User: The target is a DUF7848 domain-containing protein from Streptomyces, or possibly one domain of it, and the binder is an 85-residue minibinder.

Target: MVVKAIYRFVDWVLQLDTSGSPPIFEMKCMKCDAVSGAFEDPAPAQNWALKHAGREGHTLFQAVNLSYFRATAVGKTR

Starting binder: GVRATVSALYEDGTPVPASARAYERDGILEIPIEVRPSDDGTLDLFLRFPLNGAPSDAVEARARSTPPIDDEDLDLIIGLEIEID

Backbone model:
């Protein structure tokens, strides 16, 4: 998926860059040290958290996303 | 809360100063990012995407340098970490 700038003068395109890593999603329980592990989509991490809450009764979680982008200057073409 | 942490690198791995803020409104995250590739220049990036989504689902993405950059081959790698609790 390409993320494109709306307010571009001659300058820059901002694109999601998956060449080194896809986006990573993880849930961490705030009550214990449990984590969902890394997923490329938020849904499985969220499902892990719901199951953890049902099993353990821990209801507070931190959602973590790590994504990489490439910002490319493109303003010199005509 | 919501927090964002950003890193920025030239293609060769040289770090570039960068900072980010994170705001949540009505289930949408807004992430302004400031990158400073030179002493007198600023690259401003802005992303909006759903709270439970990915930056690839962005409903708005903006990039603008001040002053305008005249090097069309300049690339920066931006790492963005978002924490929601």
């Amino acid at each position: 998926m390409v993320v494109k700038a709306i307010y571009r003068f001659v300058d820059w395109v901002l694109q999601l860059d998956t060449s080194g890593s896809p986006p990573i999603f993880e849930m961490k329980c705030m009550k214990c040290d449990a984590v969902s592990g890394a997923f490329e989509d938020p849904a499985p991490a969220q499902n892990w958290a719901l199951k953890h809450a049902g099993r353990e009764g821990h209801t507070l979680f931190q959602a973590v996303n790590l994504s990489y982008f490439r910002a490319t200057a493109v303003g010199k073409t005509r | 809360g919501v927090r964002a942490t950003v890193s920025a690198l030239y293609e060769d791995g040289t770090p570039v100063p960068a900072s980010a803020r994170a705001y949540e409104r009505d289930g949408i995250l807004e992430i302004p990012i400031e990158v400073r590739p030179s002493d007198d220049g600023t690259l401003d990036l802005f992303l909006r995407f759903p709270l439970n989504g990915a930056p690839s689902d962005a409903v708005e993405a903006r990039a603008r340098s001040t002053p305008p950059i005249d090097d069309e081959d300049l690339d920066l790698i931006i790492g963005l970490e978002i924490e929601i609790d």

What does the site look like?

Advisor: It consists mostly of strands. The binder's sixth strand, from L76 to I84, forms backbone hydrogen bonds along the target's A63 to A71. Binder side chains also cover the target's hydrophobic W12, L14 and F69, while acidic loop residues meet its R70. All structures and changes in binding described here are computed, not measured.

User: What does L80F do to the starting binder?

Advisor: It is predicted to diminish binding greatly. L80, in the sixth strand, shares a backbone hydrogen bond with the target's S67 and rests against F69. With phenylalanine, the complex cannot be modelled reliably. The ring is still hydrophobic, but its shape may not suit the space. The starting binder remains the running best.

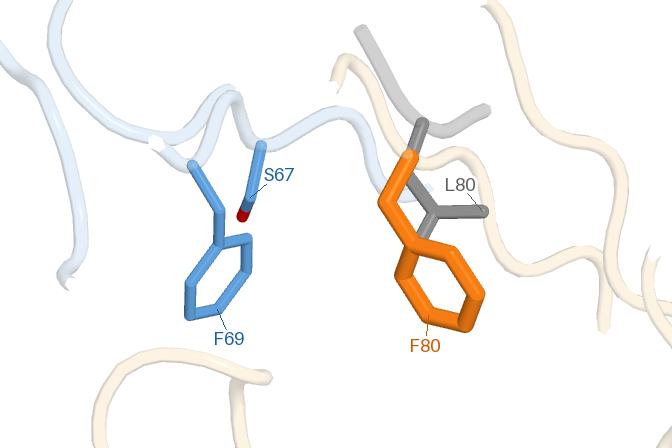
L80F beside the target's S67 and F69, with the old side chain gray, the new one orange and target residues blue. In every panel, a dashed line is a polar contact in that particular model; the description keeps to bonds found in a majority of the models.

User: What about L47P?

Advisor: Predicted binding is far weaker. L47 extends from the binder's fourth strand to the target's L14 and F69, and the proline variant has no dependable placement. Proline lacks both leucine's reach and a backbone NH, so it may disturb the contact and the strand alike.

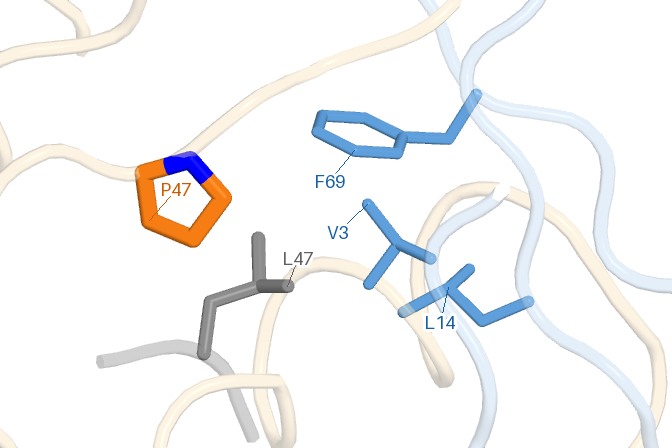
L47P with the target's V3, L14 and F69.

User: And L47A?

Advisor: It also comes out far behind in the prediction, with an uncertain binding arrangement. Alanine keeps the backbone NH but probably cannot reach across to the target's L14 and F69, which suggests that the leucine side chain itself matters.

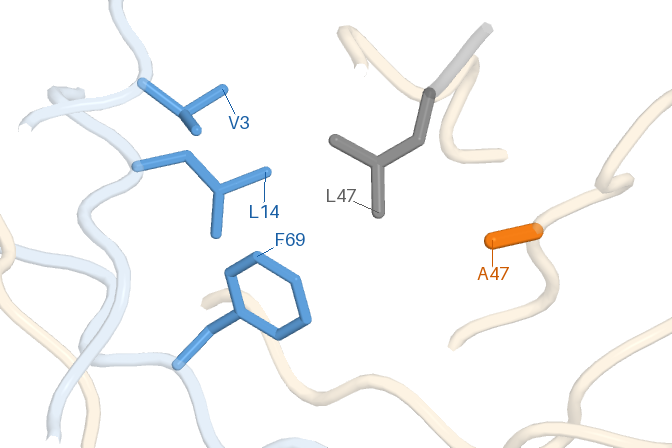
L47A near the target's V3, L14 and F69.

User: How does E11L fare?

Advisor: It underperforms badly in silico. E11, in a binder loop, forms a salt bridge with the target's R70. Leucine has no charge to offer the arginine, which plausibly explains why no convincing complex emerges.

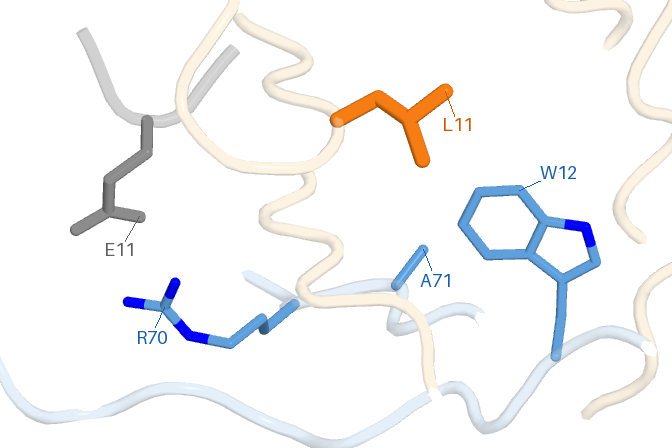
E11L alongside the target's W12, R70 and A71.

User: What happens with V59A?

Advisor: Predicted binding is much weaker, and the binder's position becomes unclear. V59, in the fifth strand, has no consistent contact with the target, so contacts do not explain this. Valine may help support the binder's own fold.

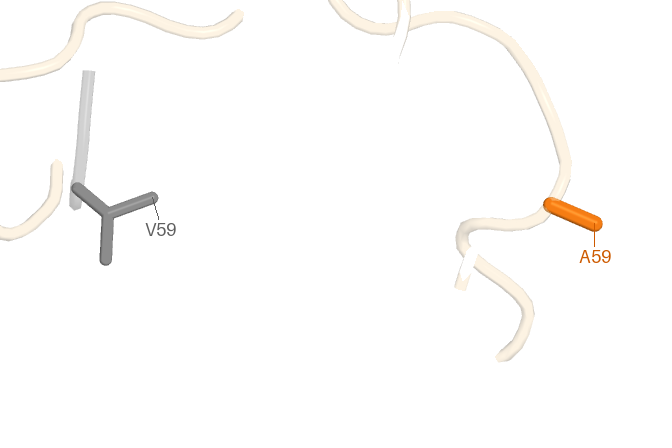
The binder's V59A, with no target residue close enough to be drawn.

User: How about L47Y?

Advisor: This design comes out well behind in the prediction and cannot be placed with confidence. Tyrosine brings a large ring and a hydroxyl where leucine meets the target's L14 and F69. Extra bulk seems to serve this patch no better than a shorter side chain.

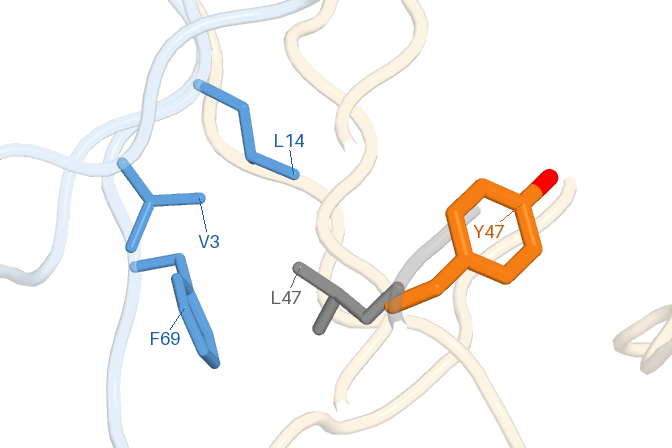
L47Y with the target's V3, L14 and F69.

User: What does S56N do?

Advisor: It is predicted to diminish binding sharply. S56, in a binder loop, only grazes the target's M1, V3 and L16, and the asparagine variant gives no trustworthy complex. Such light contacts explain little, though the loop may need a small residue here.

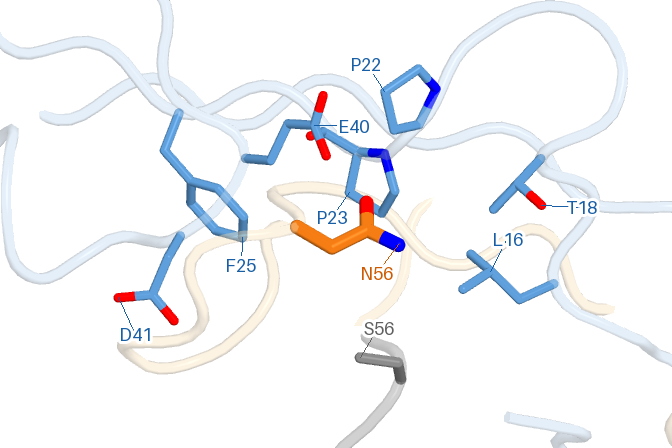
S56N amid target residues including L16, T18 and F25.

User: And R64F?

Advisor: Predicted binding is essentially unchanged. R64, in the fifth strand, lies against the target's F9, whereas phenylalanine only brushes W12. Elsewhere, the binder's D70 gains a salt bridge with the target's K76, so gains and losses may cancel. The starting binder is still the running best.

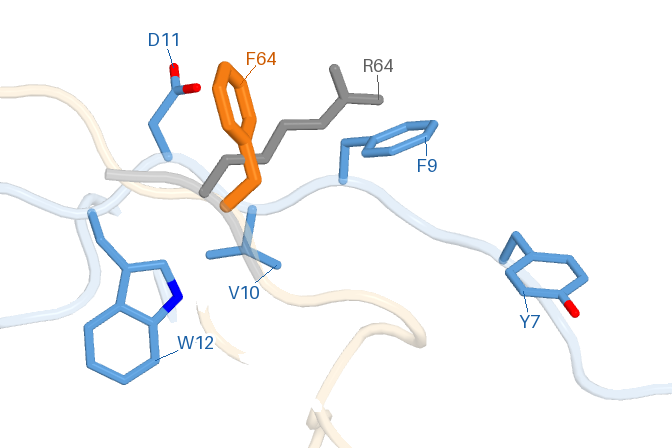
R64F near target residues including F9 and W12.

User: What is the effect of E72N?

Advisor: It is predicted to boost binding. E72, in a binder loop, leans on the target's K76, which asparagine scarcely reaches. The binder's P55 gains contact with the target's N65, while its L74 loses contact with W12 and a backbone hydrogen bond to A73. These changes do not clearly explain the gain, although asparagine may suit the loop's shape. This design becomes the running best.

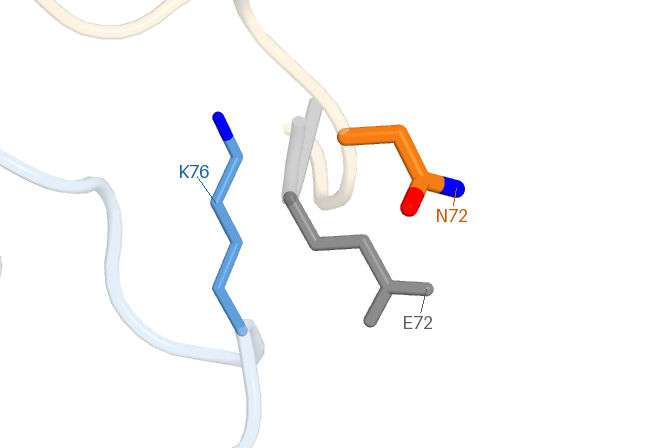
E72N beside the target's K76.

User: What does L51V do on that background?

Advisor: It comes out far behind the running best in the prediction, with no settled arrangement on the target. The binder's L51 is a loop residue without a lasting target contact, so the cause is unclear. The shorter, branched valine might alter the loop.

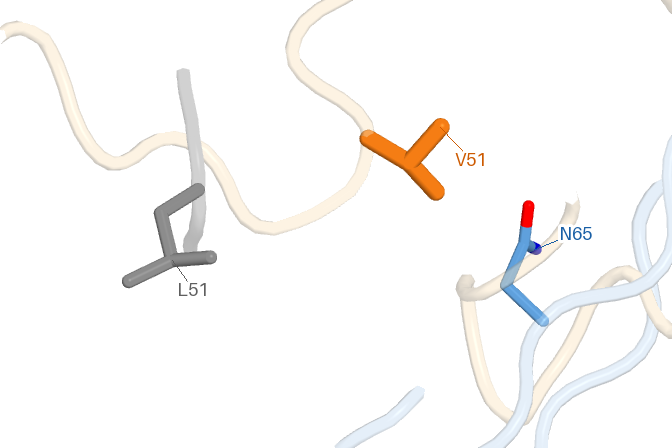
L51V with the target's N65.

User: How does S56K compare?

Advisor: Predicted binding is far weaker, and the modelled complex is unreliable. In the running best, S56 makes only glancing contact with the target's L16. Lysine and asparagine are both larger than serine, so limited room is a possible explanation for both results.

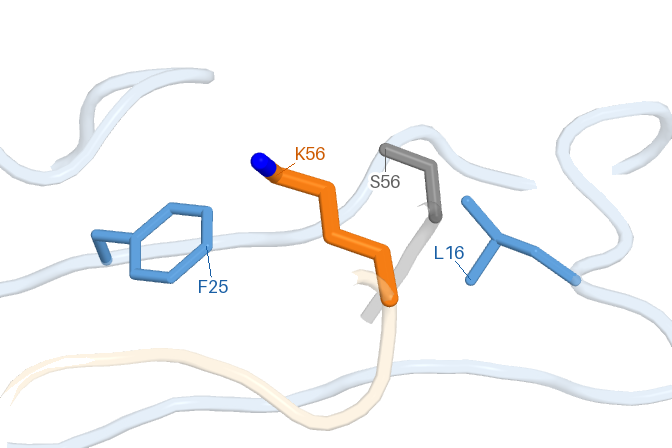
S56K near the target's L16 and F25.

User: What about E81R?

Advisor: It outperforms the running best in silico. E81, in the sixth strand, lies against the target's V64. Arginine keeps that contact but brings a positive charge near the target's K28, which would normally be unfavorable. Its longer side chain may cover V64 better, though the contacts do not establish why it helps. E72N/E81R is now the running best.

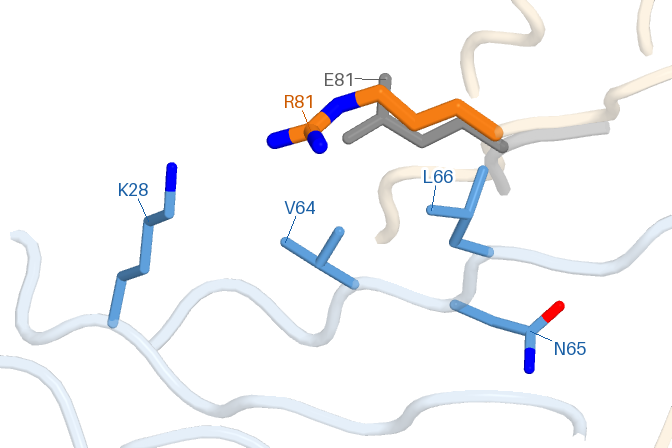
E81R with the target's K28, V64, N65 and L66.

User: And A63V?

Advisor: The mutation is predicted to diminish binding severely. The binder's A63, in the fifth strand, nestles against the target's W12 and shares a backbone hydrogen bond with it. With valine, the binder finds no clear position. Its extra methyl groups probably crowd this close approach.

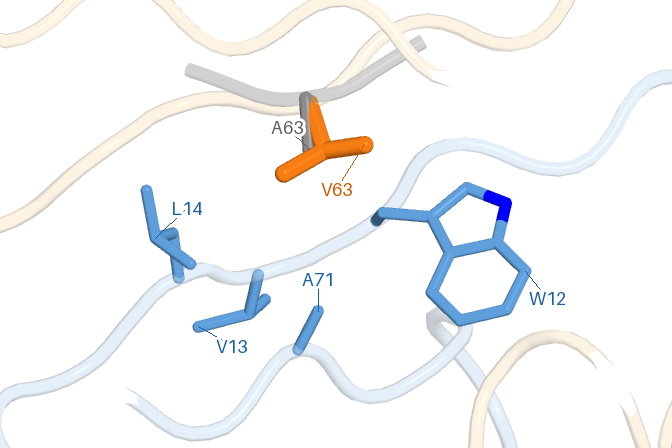
The binder's A63V beside the target's W12, V13, L14 and A71.

User: What happens with L80H?

Advisor: It underperforms heavily in silico, leaving the complex poorly defined. Histidine puts a polar ring where leucine touches the target's F69 and pairs with the backbone of S67. Together with L80F, this suggests that a flat ring fits poorly, whether polar or hydrophobic.

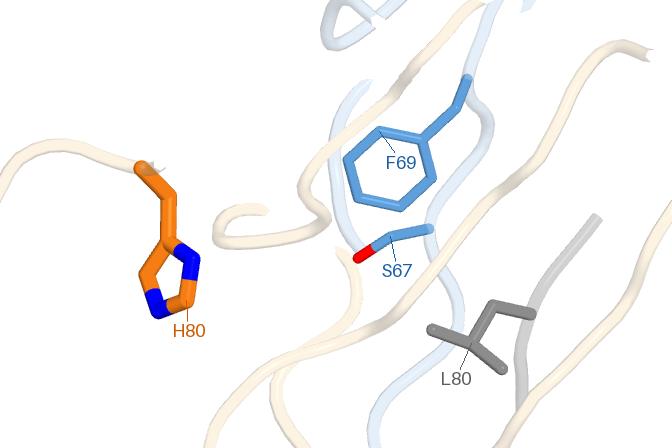
L80H with the target's S67 and F69.

User: How does P68I fare?

Advisor: Predicted binding is much weaker. In the running best, the binder's P68 sits against the target's F9, while isoleucine meets Y7 instead. Proline's rigidity may hold this loop in a shape that a more flexible backbone does not maintain.

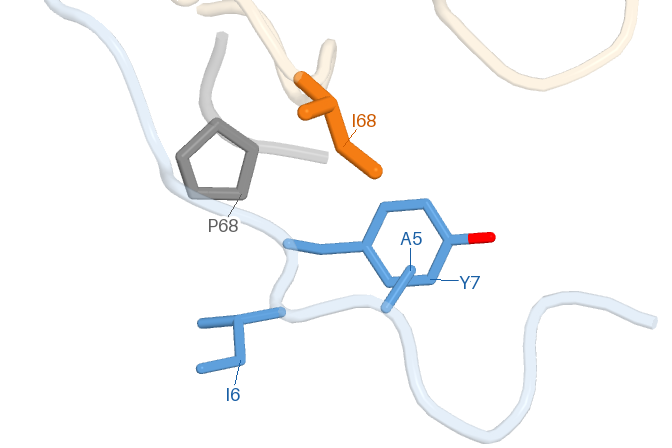
P68I near the target's A5, I6 and Y7.

User: What does N72Y do?

Advisor: It falls far behind in the prediction, and no credible complex is found. By now N72 has no persistent target contact, so no obvious interaction is lost. This binder loop accommodates glutamate and asparagine, but perhaps not a bulky aromatic ring.

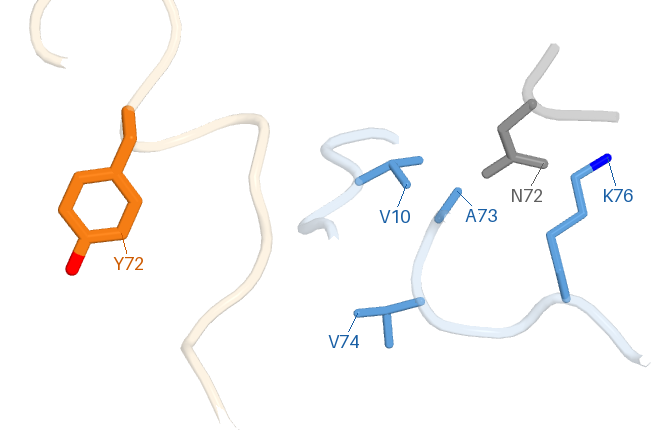
N72Y with the target's V10, A73, V74 and K76.

User: How about I82N?

Advisor: It is predicted to diminish binding greatly, with the binder's placement left in doubt. I82 forms a backbone hydrogen bond with the target's N65. Asparagine could make the same bond in principle, but it is polar and less inclined to form strands, so it may unsettle the pairing.

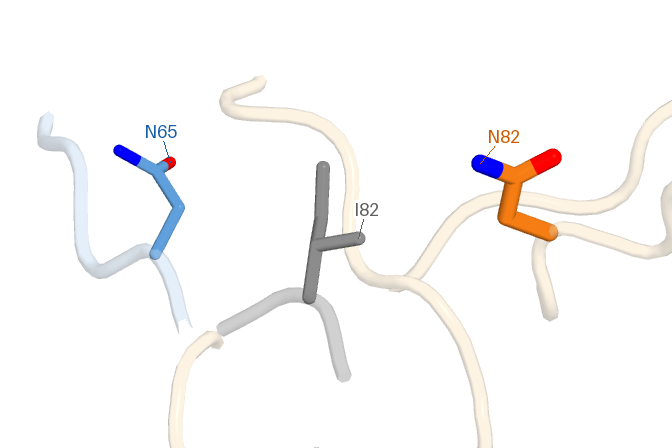
I82N beside the target's N65.

User: And L47I?

Advisor: Predicted binding is far weaker here too, without a reliable model of the complex. Isoleucine matches leucine in size and hydrophobicity but branches nearer the backbone. Taken with proline, alanine and tyrosine, this points to a need for leucine's particular shape against the target's L14 and F69.

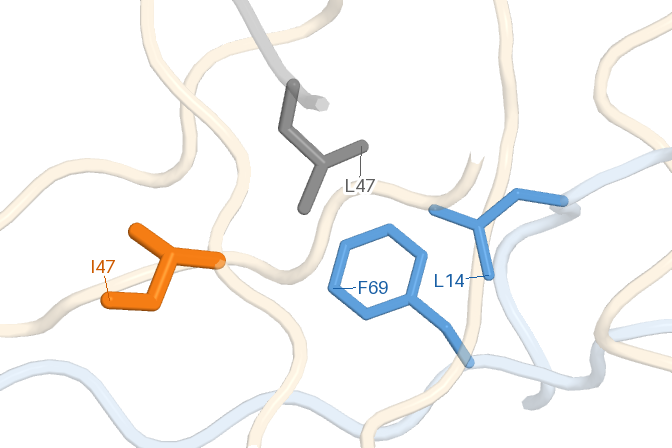
L47I with the target's L14 and F69.

User: What is the effect of I84G?

Advisor: It underperforms by a wide margin in silico. Glycine keeps isoleucine's backbone hydrogen bond with the target's A63. However, the binder's D85 loses contact with the target's Q62, and its D75 loses a salt bridge with R78. Glycine's flexibility may loosen the end of the sixth strand and shift the wider interface.

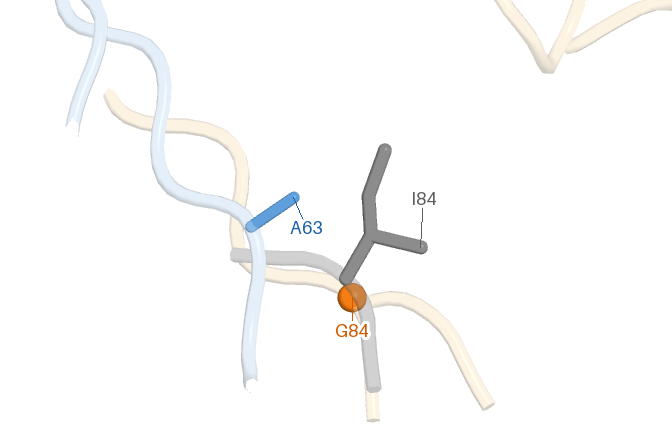
I84G beside the target's A63.

User: Which design is best overall?

Advisor: E72N/E81R, whose predicted binding is far stronger than the starting binder's and whose interface is modelled with confidence.

Final binder: GVRATVSALYEDGTPVPASARAYERDGILEIPIEVRPSDDGTLDLFLRFPLNGAPSDAVEARARSTPPIDDNDLDLIIGLRIEID

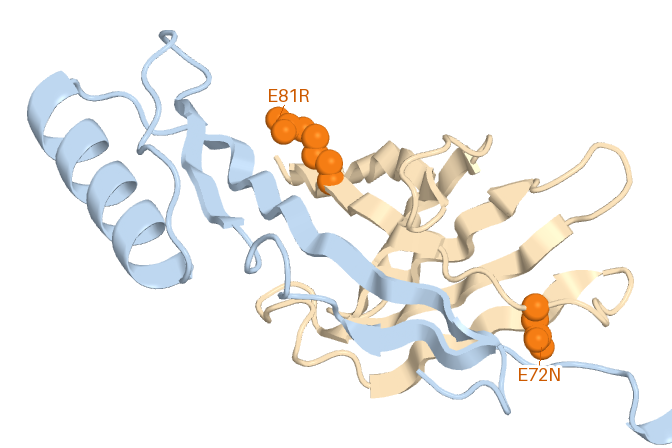
The whole final complex, with the target pale blue, the binder pale orange and the E72N and E81R side chains as orange spheres.

User: What does this target want from a binder?

Advisor: The predictions favor a strand that pairs along the target's A63 to A71, with isoleucine at binder positions 82 and 84. They favor leucine at 47 against the target's L14 and F69, leucine at 80 against F69, and a small alanine at 63 beside W12. Acidic residues at binder positions 11 and 75 complement the target's R70 and R78, although only 11 is tested by mutation.

The predictions also prefer the binder's S56, P68, N72 and R81, along with L51 and V59, which lack steady target contacts. They argue against rings at 80, larger residues at 56 and 63, tyrosine at 72, and asparagine at 82 or glycine at 84. Even swaps as mild as L47I and L51V are predicted to cost a great deal of binding.